Reading side-chain replacements in a minibinder for a RidA family protein

The target is a RidA family protein from an unclassified Streptomyces.

Target sequence: MSGGPVFTSGQGPLDPATNEMPADFAAQATRVLSNLVAVFEAAGSSKDRIVKCTCYLSDRKNFPEFNRVYREFFADCSPLPARTTVVAQLVREGVLVEIDAVAEV

Starting binder sequence: MLIATVYMLNGAKIEVELKDDDDEEKVAESDDYKVRFKLDDKKVRIFVTNKETGDKVFLEIKFDDDGDIKARTRSIDDDDDPINFAVKVRRR

This is the structural model for those sequences.
């Protein structure tokens, strides 16, 4: 039984309660991934049902650290979500990473 | 007929029915968000506005003839903050 796909908007690194974000890249990436899971849970999905992530980095130098954070975050999932990562100019000053994604419900 | 449901991170759920023969945008609201929905051929376009801040985010889901589904999303204005939401579209 499948509820069909759910699509998210781009998730940024802001804390949804305080509207603050960390300056550190790894902390931002972790926050983005946590926000992503929270919005999927609101839609009746879960972390282990995410099938595709599209990841936007502001600077290519952060890609190795992004890989580490991403793999650790999804370490308990098999298979990991498919991933596309690009370098892009992000809209909000100070934002280093943004992710949109697709999950099953 | 399609049913589009928007799920906000704060728990708000906004749902509309979209008919192929209706070219009018559908507008629905929660306390904090205004959502505009438009079905255009094989595209569902969703515009979410944060009523307090004015931030606007766009998401488009396209269904192609081969059964593939593609989506894209972006903030509408340069200084708009992200709005965290998810969308499910289903046929009824």
């Amino acid at each position: 039984m499948s509820g069909g796909p759910v699509f998210t908007s781009g998730q940024g690194p802001l804390d949804p309660a305080t509207n603050e974000m960390p300056a550190d890249f790894a902390a931002q990436a972790t926050r983005v991934l946590s926000n992503l899971v929270a919005v999927f849970e609101a839609a009746g999905s879960s972390k282990d049902r995410i099938v595709k992530c599209t990841c936007y980095l502001s600077d290519r130098k952060n890609f190795p650290e992004f890989n580490r954070v991403y793999r650790e975050f999804f370490a308990d999932c098999s298979p990991l979500p498919a991933r596309t990562t690009v370098v892009a100019q992000l809209v909000r000053e100070g934002v280093l990473v943004e992710i949109d994604a697709v999950a099953e419900v | 007929m399609l049913i589009a449901t928007v799920y906000m991170l704060n728990g708000a759920k906004i749902e509309v029915e979209l008919k192929d023969d209706d070219d009018e945008e559908k507008v629905a609201e929660s306390d904090d968000y205004k959502v505009r929905f438009k079905l255009d051929d094989k595209k569902v376009r969703i515009f979410v506005t944060n009523k307090e801040t004015g931030d606007k985010v766009f998401l488009e889901i396209k269904f192609d003839d081969d059964g593939d589904i593609k989506a894209r999303t972006r903030s509408i204005d340069d200084d708009d903050d992200p709005i965290n939401f998810a969308v499910k579209v289903r046929r009824r």

However plausible they look, all structures and binding effects here are computed, not measured.

True or false: relative to the parent, meaning the best design so far, the binder replacements D77→Y and I83→L would favor binding. Prediction: False; they strongly disfavor it. Both sit in a loop, where D77 has no steady partner and the backbone of I83 hydrogen-bonds to target S9. The variant cannot be placed reliably on the target. Leucine offers the same backbone groups, so the contacts do not explain this, and neither replacement can be singled out. The parent stays.

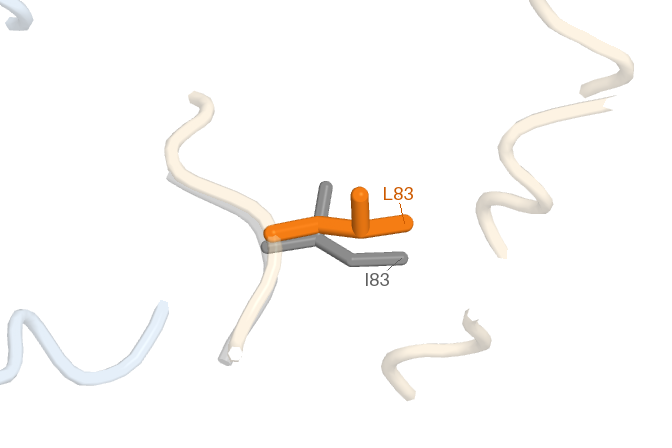
Binder I83→L, with no target residue near enough to draw; close-ups show old side chains in gray, new ones in orange and target residues in blue. The close-ups each come from a single predicted structure, whose polar contacts are dashed; the text counts only contacts that most of the models share.

Rate V87→W with K88→G as positive, negative or null for affinity. Prediction: Strongly negative, most likely. In the binder's last strand, V87 pairs backbone to backbone with target F7, while K88 rests against target G3 and V6. No dependable pose remains. A bulky tryptophan beside a flexible glycine may upset the strand pairing, and both are dropped.

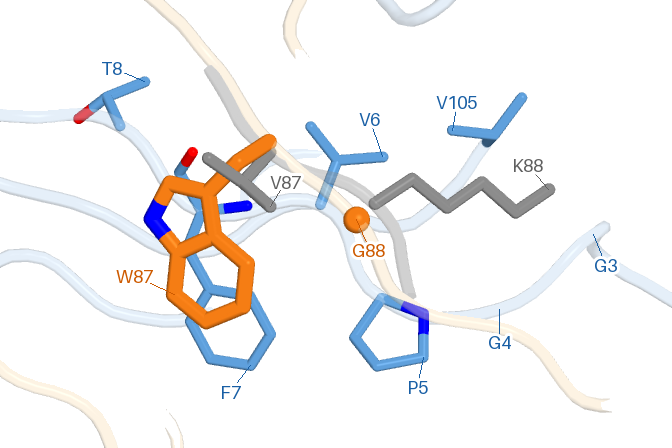
Binder V87→W and K88→G beside target G3 through T8 and V105.

What does L9→S do to the binder's affinity? Prediction: Lowers it sharply. The binder's loop leucine lies against target P16 and the helix residues A38 and V39. With serine, the complex has no convincing arrangement, probably because a small polar group cannot cover this nonpolar patch. Leucine stays.

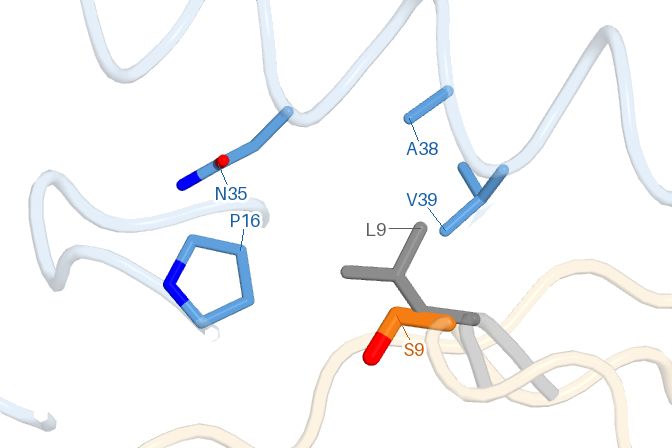
Binder L9→S with target P16, N35, A38 and V39.

Is the variant with I69→M and D81→E a gain or a loss for binding, in your view? Prediction: Seemingly a gain. At binder strand position 69, the longer, flexible methionine keeps isoleucine's contact with target F7 and also reaches target P5. In the binder's loop, glutamate preserves aspartate's salt bridge to target R92, though it packs less against that residue. Either replacement could be responsible, and both enter the new parent.

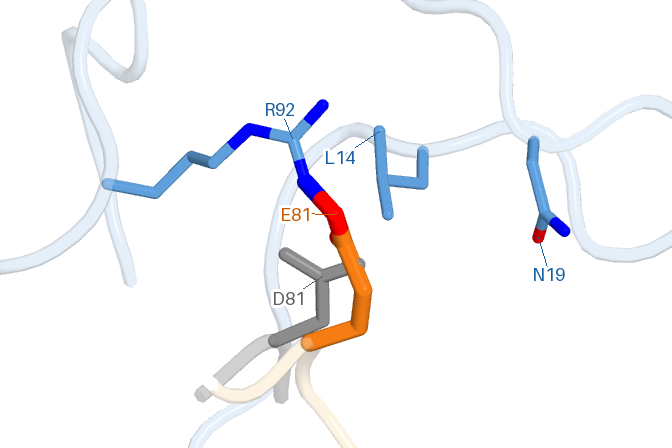
Binder D81→E with target L14, N19 and R92.

Do N84→T and F85→Y leave binding intact? Prediction: No, they impair it severely. In the parent's last strand, N84 touches target Q11, and F85 both lies against target S9 and hydrogen-bonds to it through the backbone. The variant has no trustworthy pose. Branching at 84 or an added hydroxyl at 85 might disturb this close fit, but their effects cannot be separated. Neither is kept.

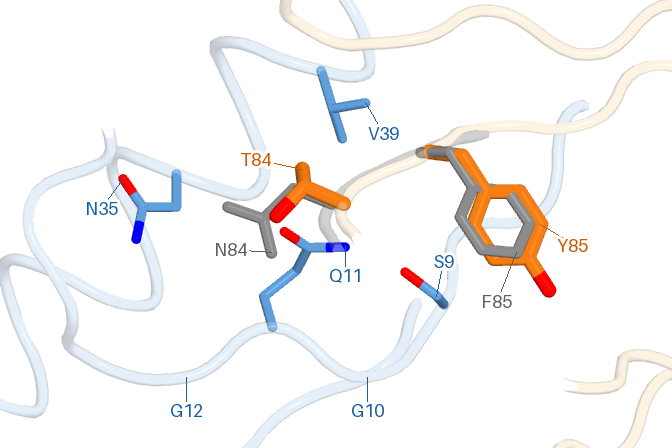
Binder N84→T and F85→Y with target S9 through G12, N35 and V39.

True or false: relative to the parent, A86→E with K88→E would favor binding. Prediction: False; the pair strongly disfavors it. Binder A86 only grazes target V6, F7, T8, V39 and A43, while K88 hydrogen-bonds to the backbone of target G3 and touches V6. The variant finds no reliable placement. Glutamate may be too large and charged for the mostly nonpolar space at 86, although the charge reversal at 88 could also matter. Both are discarded.

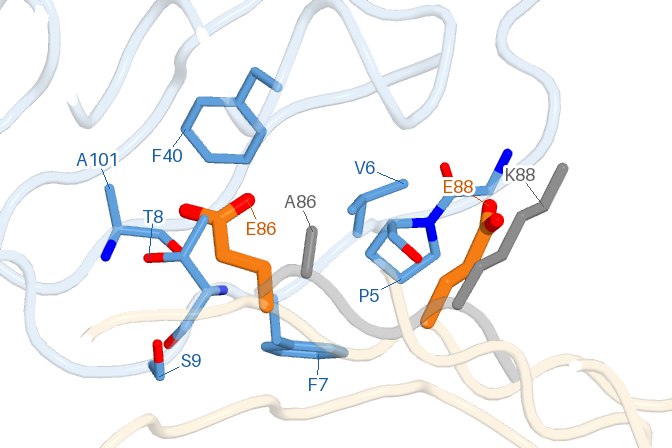
Binder A86→E and K88→E, laid onto the parent's pose, near target G4 through S9, F40 and A101.

Rate V87→L as positive, negative or null for affinity. Prediction: Negative, most likely. The binder strand keeps its backbone bond to target F7, and binder E81 even gains packing against target R92. These contacts do not account for the decline, and valine is retained.

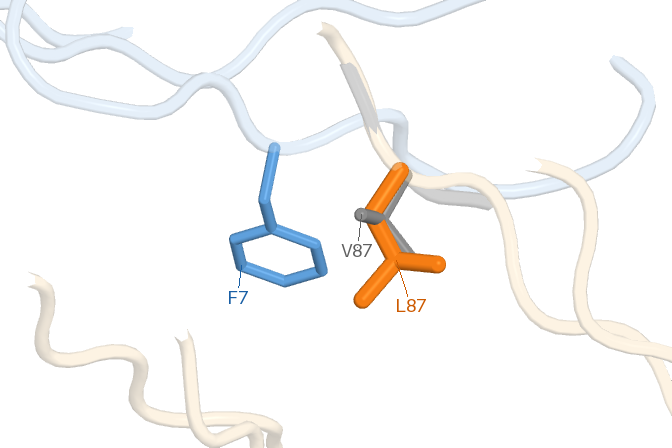
Binder V87→L beside target F7.

What does L9→M do to the binder's affinity? Prediction: Raises it. Methionine keeps leucine's contacts with target P16, A38 and V39 and extends to target N35. Binder A86 also settles against target T8. A longer nonpolar chain seems to suit the patch in this parent, and M9 is carried forward.

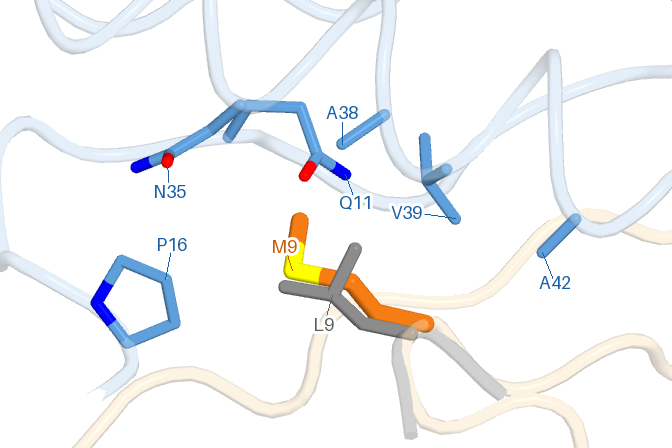
Binder L9→M with target Q11, P16, N35, A38, V39 and A42.

Would you call V87→I a gain or a loss for binding? Prediction: Seemingly a large loss. Isoleucine preserves the backbone bond to target F7 and adds side-chain contact with it, but neighboring binder A86 loses its packing on target T8. Since leucine also fares poorly, this strand position may have little room for anything larger than valine. The parent is unchanged.

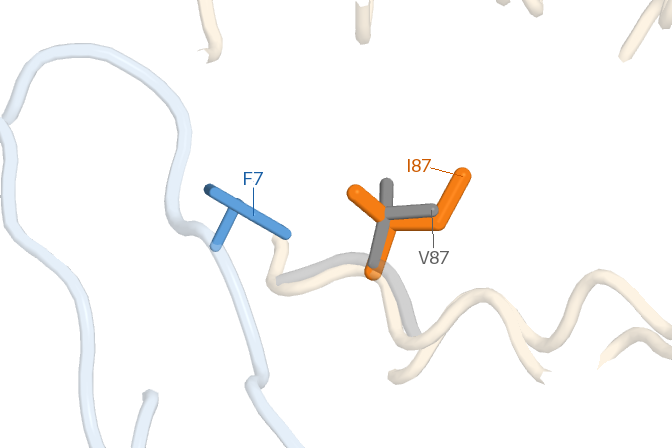
Binder V87→I beside target F7.

Does A71→K leave binding intact? Prediction: No, it impairs binding. The binder's strand alanine sits against target F7, which lysine hardly reaches, and binder T73 loses contact with target S9 and D100. A long, charged chain probably fits poorly beside the aromatic ring and shifts the strand. Alanine stays.

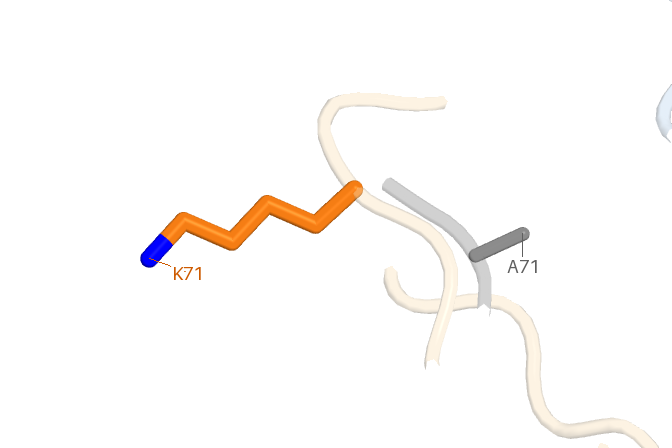
Binder A71→K, with the parent laid onto the variant's pose and no target residue near enough to draw.

True or false: relative to the parent, T73→L would favor binding. Prediction: False; it strongly disfavors binding. On the same binder strand, threonine touches target S9 and D100, whereas leucine keeps only S9. A small hydroxyl-bearing side chain plausibly suits these polar neighbors better than a larger hydrocarbon. Threonine stays.

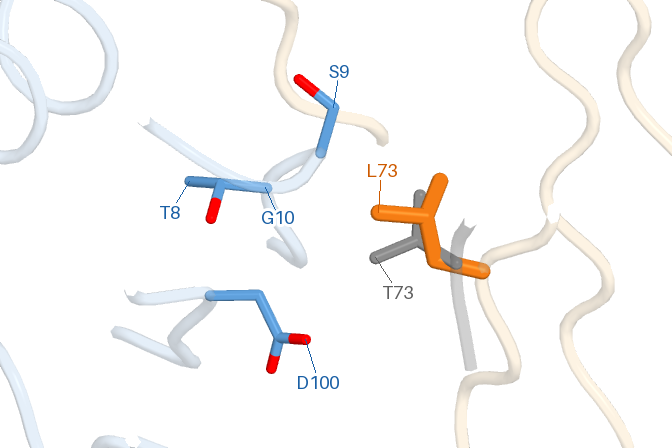
Binder T73→L with target T8, S9, G10 and D100.

Rate K88→Q as positive, negative or null for affinity. Prediction: Null, most likely. Like the binder's lysine, glutamine hydrogen-bonds to the backbone of target G3 and touches V6. It adds a bond to the target G4 backbone and packing on G3, without evident benefit. A positive charge seems unnecessary here, but the parent keeps lysine.

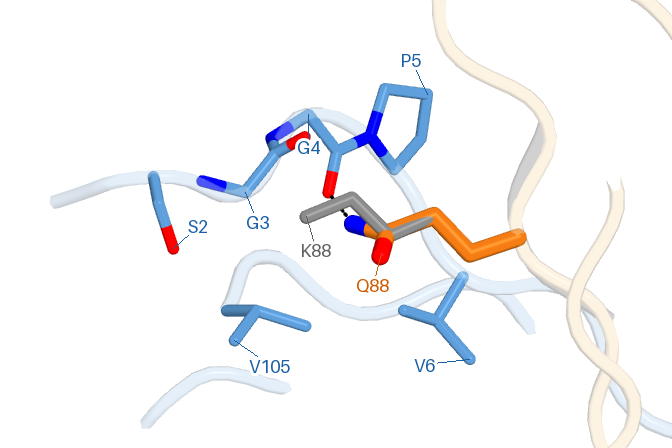
Binder K88→Q with target S2 through V6 and V105.

What does Y7→V do to the binder's affinity? Prediction: Lowers it. From the binder's first strand, both side chains touch the target helix at A42 and A43, but with valine, binder A86 loses its packing on target T8. The broad ring may cover the helix better and help seat the binder. Tyrosine is retained.

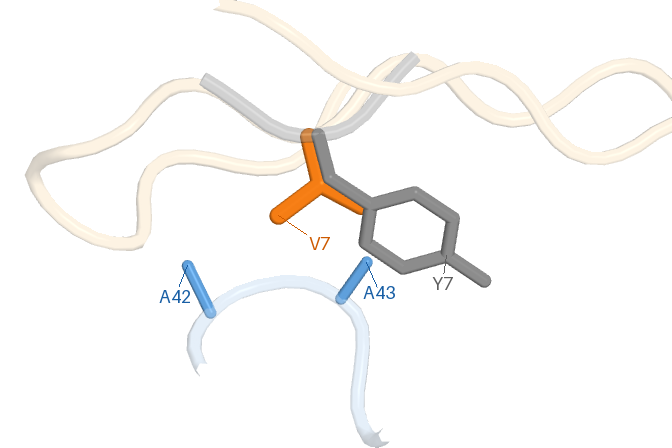
Binder Y7→V with target A42 and A43.

Would you judge P82→Y a gain or a loss for binding? Prediction: Seemingly a gain. The binder's loop proline touches only target L14. Tyrosine spreads across target Q11, G12, L14, V95 and E98, and hydrogen-bonds to E98. A ring tipped with a hydroxyl appears well matched to this mix of nonpolar surface and an acidic group. Y82 joins the parent.

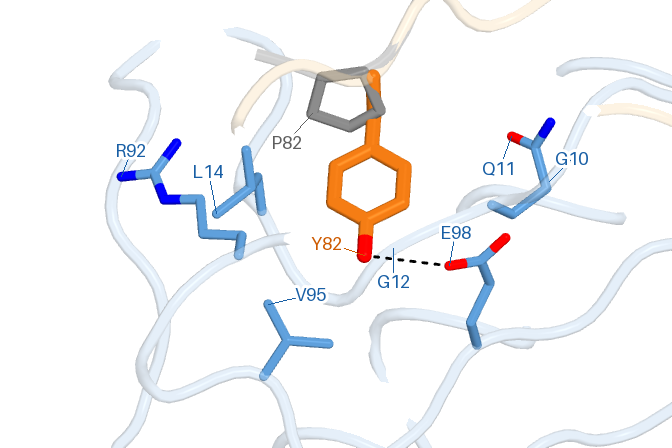
Binder P82→Y with target G10, Q11, G12, L14, R92, V95 and E98.

Do L59→I and Y82→S leave binding intact? Prediction: No, they impair it. At binder strand position 59, isoleucine packs against target F7, which leucine only brushes in this parent. Serine, however, gives up all of tyrosine's steady contacts, including the bond to target E98, and binder T73 loses target S9 and D100. Removing the ring is a plausible cause, though not an isolated one. Neither replacement is kept.

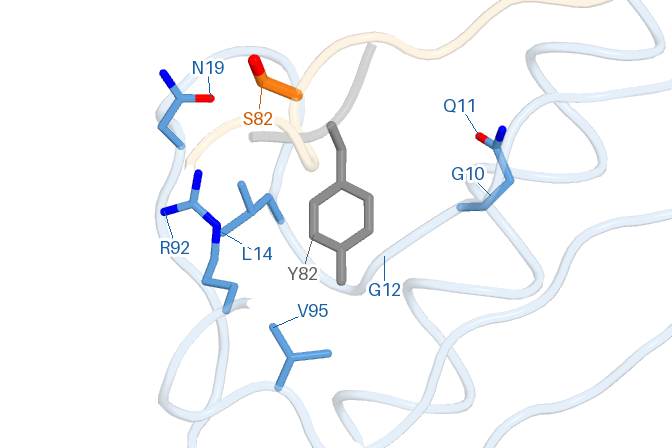
Binder Y82→S near target G10, Q11, G12, L14, R92 and V95.

True or false: relative to the parent, M9→L would favor binding. Prediction: False; binding is about the same. Restoring the binder's leucine drops the contact with target N35 but keeps P16, A38 and V39. Methionine's earlier advantage does not reappear now that Y82 is present, so nonpolar coverage may matter more than reaching N35. The parent keeps methionine.

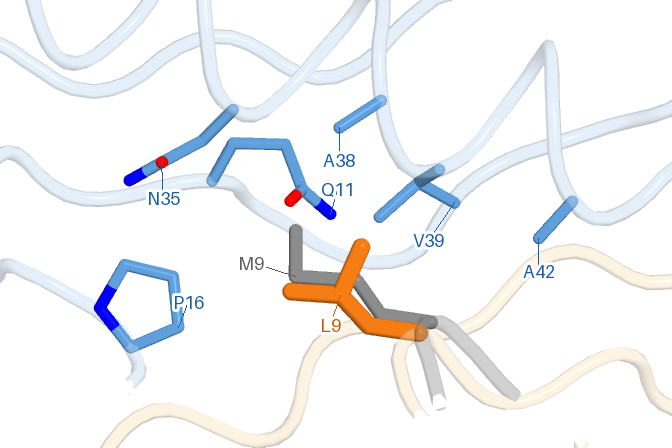
Binder M9→L with target Q11, P16, N35, A38, V39 and A42.

Rate K70→S as positive, negative or null for affinity. Prediction: Positive, most likely. Both side chains at this binder strand position make only marginal contact with target F7. The differences lie elsewhere: binder L59 now packs against target F7 and T8, and binder D80 against target V91. The effect is probably indirect, perhaps a closer seating of the binder, and S70 is carried forward.

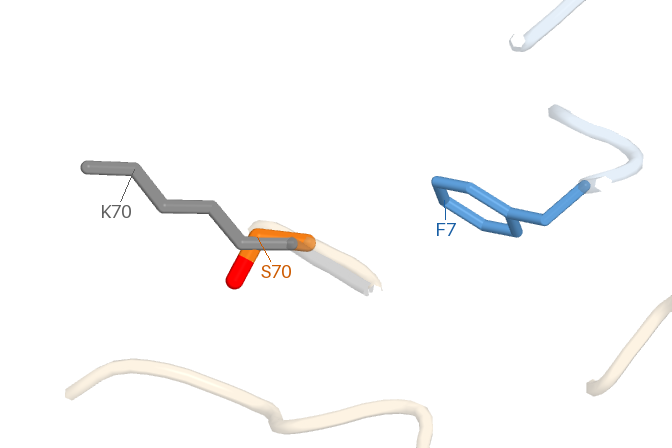
Binder K70→S near target F7.

What does D41→R do to the binder's affinity? Prediction: Nothing meaningful; affinity holds steady. Neither side chain in this binder loop has a lasting contact with the target, which probably explains why reversing the charge matters so little. Aspartate stays.

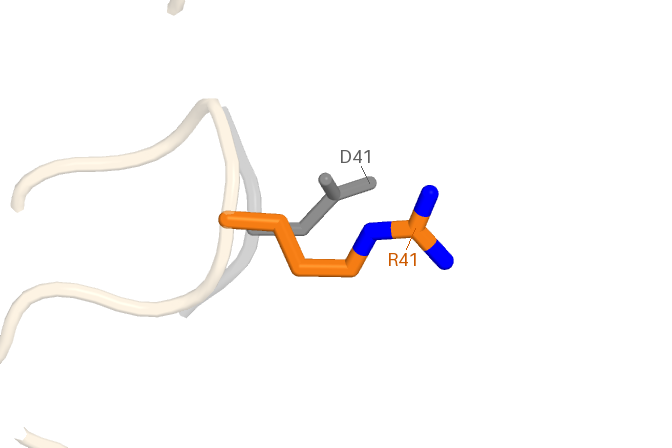
Binder D41→R, with no target residue near enough to draw.

Is R90→E a gain or a loss for binding, in your view? Prediction: Seemingly a loss. In the binder's last strand, arginine has no steady target partner, and glutamate merely skims target G3. Yet binder T73 loses a hydrogen bond to target D100, binder R74 its salt bridge to target E98, and binder N84 its packing on target V39. The charge reversal may shift the pose, though the local contacts do not show how. Arginine stays.

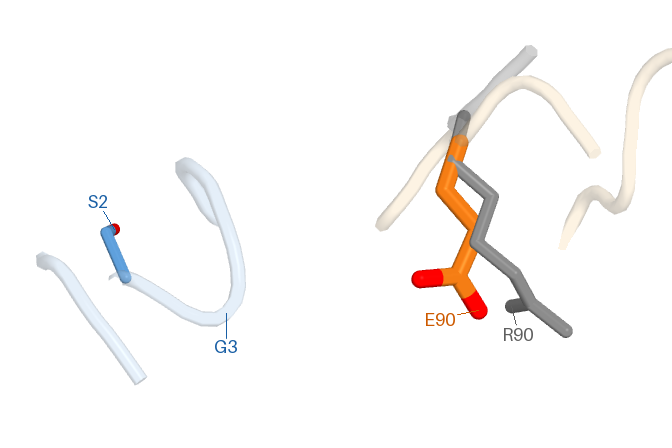
Binder R90→E with target S2 and G3.

The best design overall carries L9→M, I69→M, K70→S, D81→E and P82→Y. It is predicted to bind far better than the starting design, with a confidently modelled interface.

Final binder sequence: MLIATVYMMNGAKIEVELKDDDDEEKVAESDDYKVRFKLDDKKVRIFVTNKETGDKVFLEIKFDDDGDMSARTRSIDDDDEYINFAVKVRRR

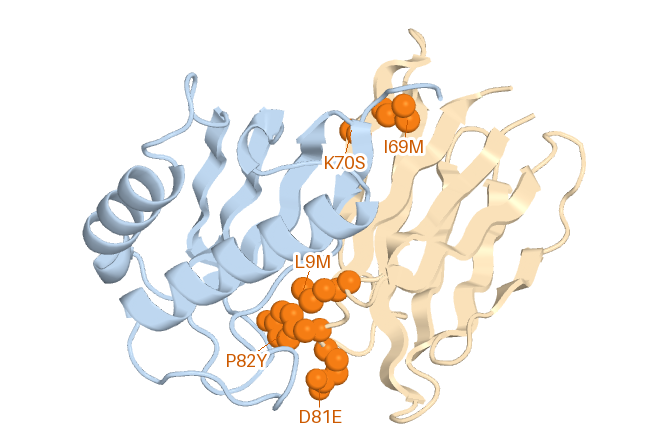
The final complex, with the target in pale blue, the binder in pale orange and side chains that differ from the start as orange spheres.

Against this target, the predictions favor a binder strand that pairs with target F7 through S9, using the backbones of binder I83, F85 and V87. Valine is preferred at 87, and the small A86 fits against target T8. Binder L59, I61, M69 and A71 give target F7 nonpolar surroundings, with serine preferred to lysine at neighboring position 70. Along the target helix, the predictions favor methionine or leucine at binder position 9, covering target P16, A38 and V39, and tyrosine at binder position 7, over target A42 and A43.

On the polar side, they favor threonine at binder 73 beside target S9 and D100, and tyrosine at binder 82 spanning target L14 and V95 to bond with E98. The modelled interface also pairs binder R74 with target E98 and an acidic residue at binder 81 with target R92. Lysine or glutamine serves at binder 88, near the target's N-terminus.

The predictions argue against extra bulk at binder 87, lysine at 71, leucine at 73, serine at 9, valine at 7 and glutamate at 90. They also suggest caution with paired replacements across binder positions 83 to 88, where each pair tried leaves the modelled complex without a reliable pose.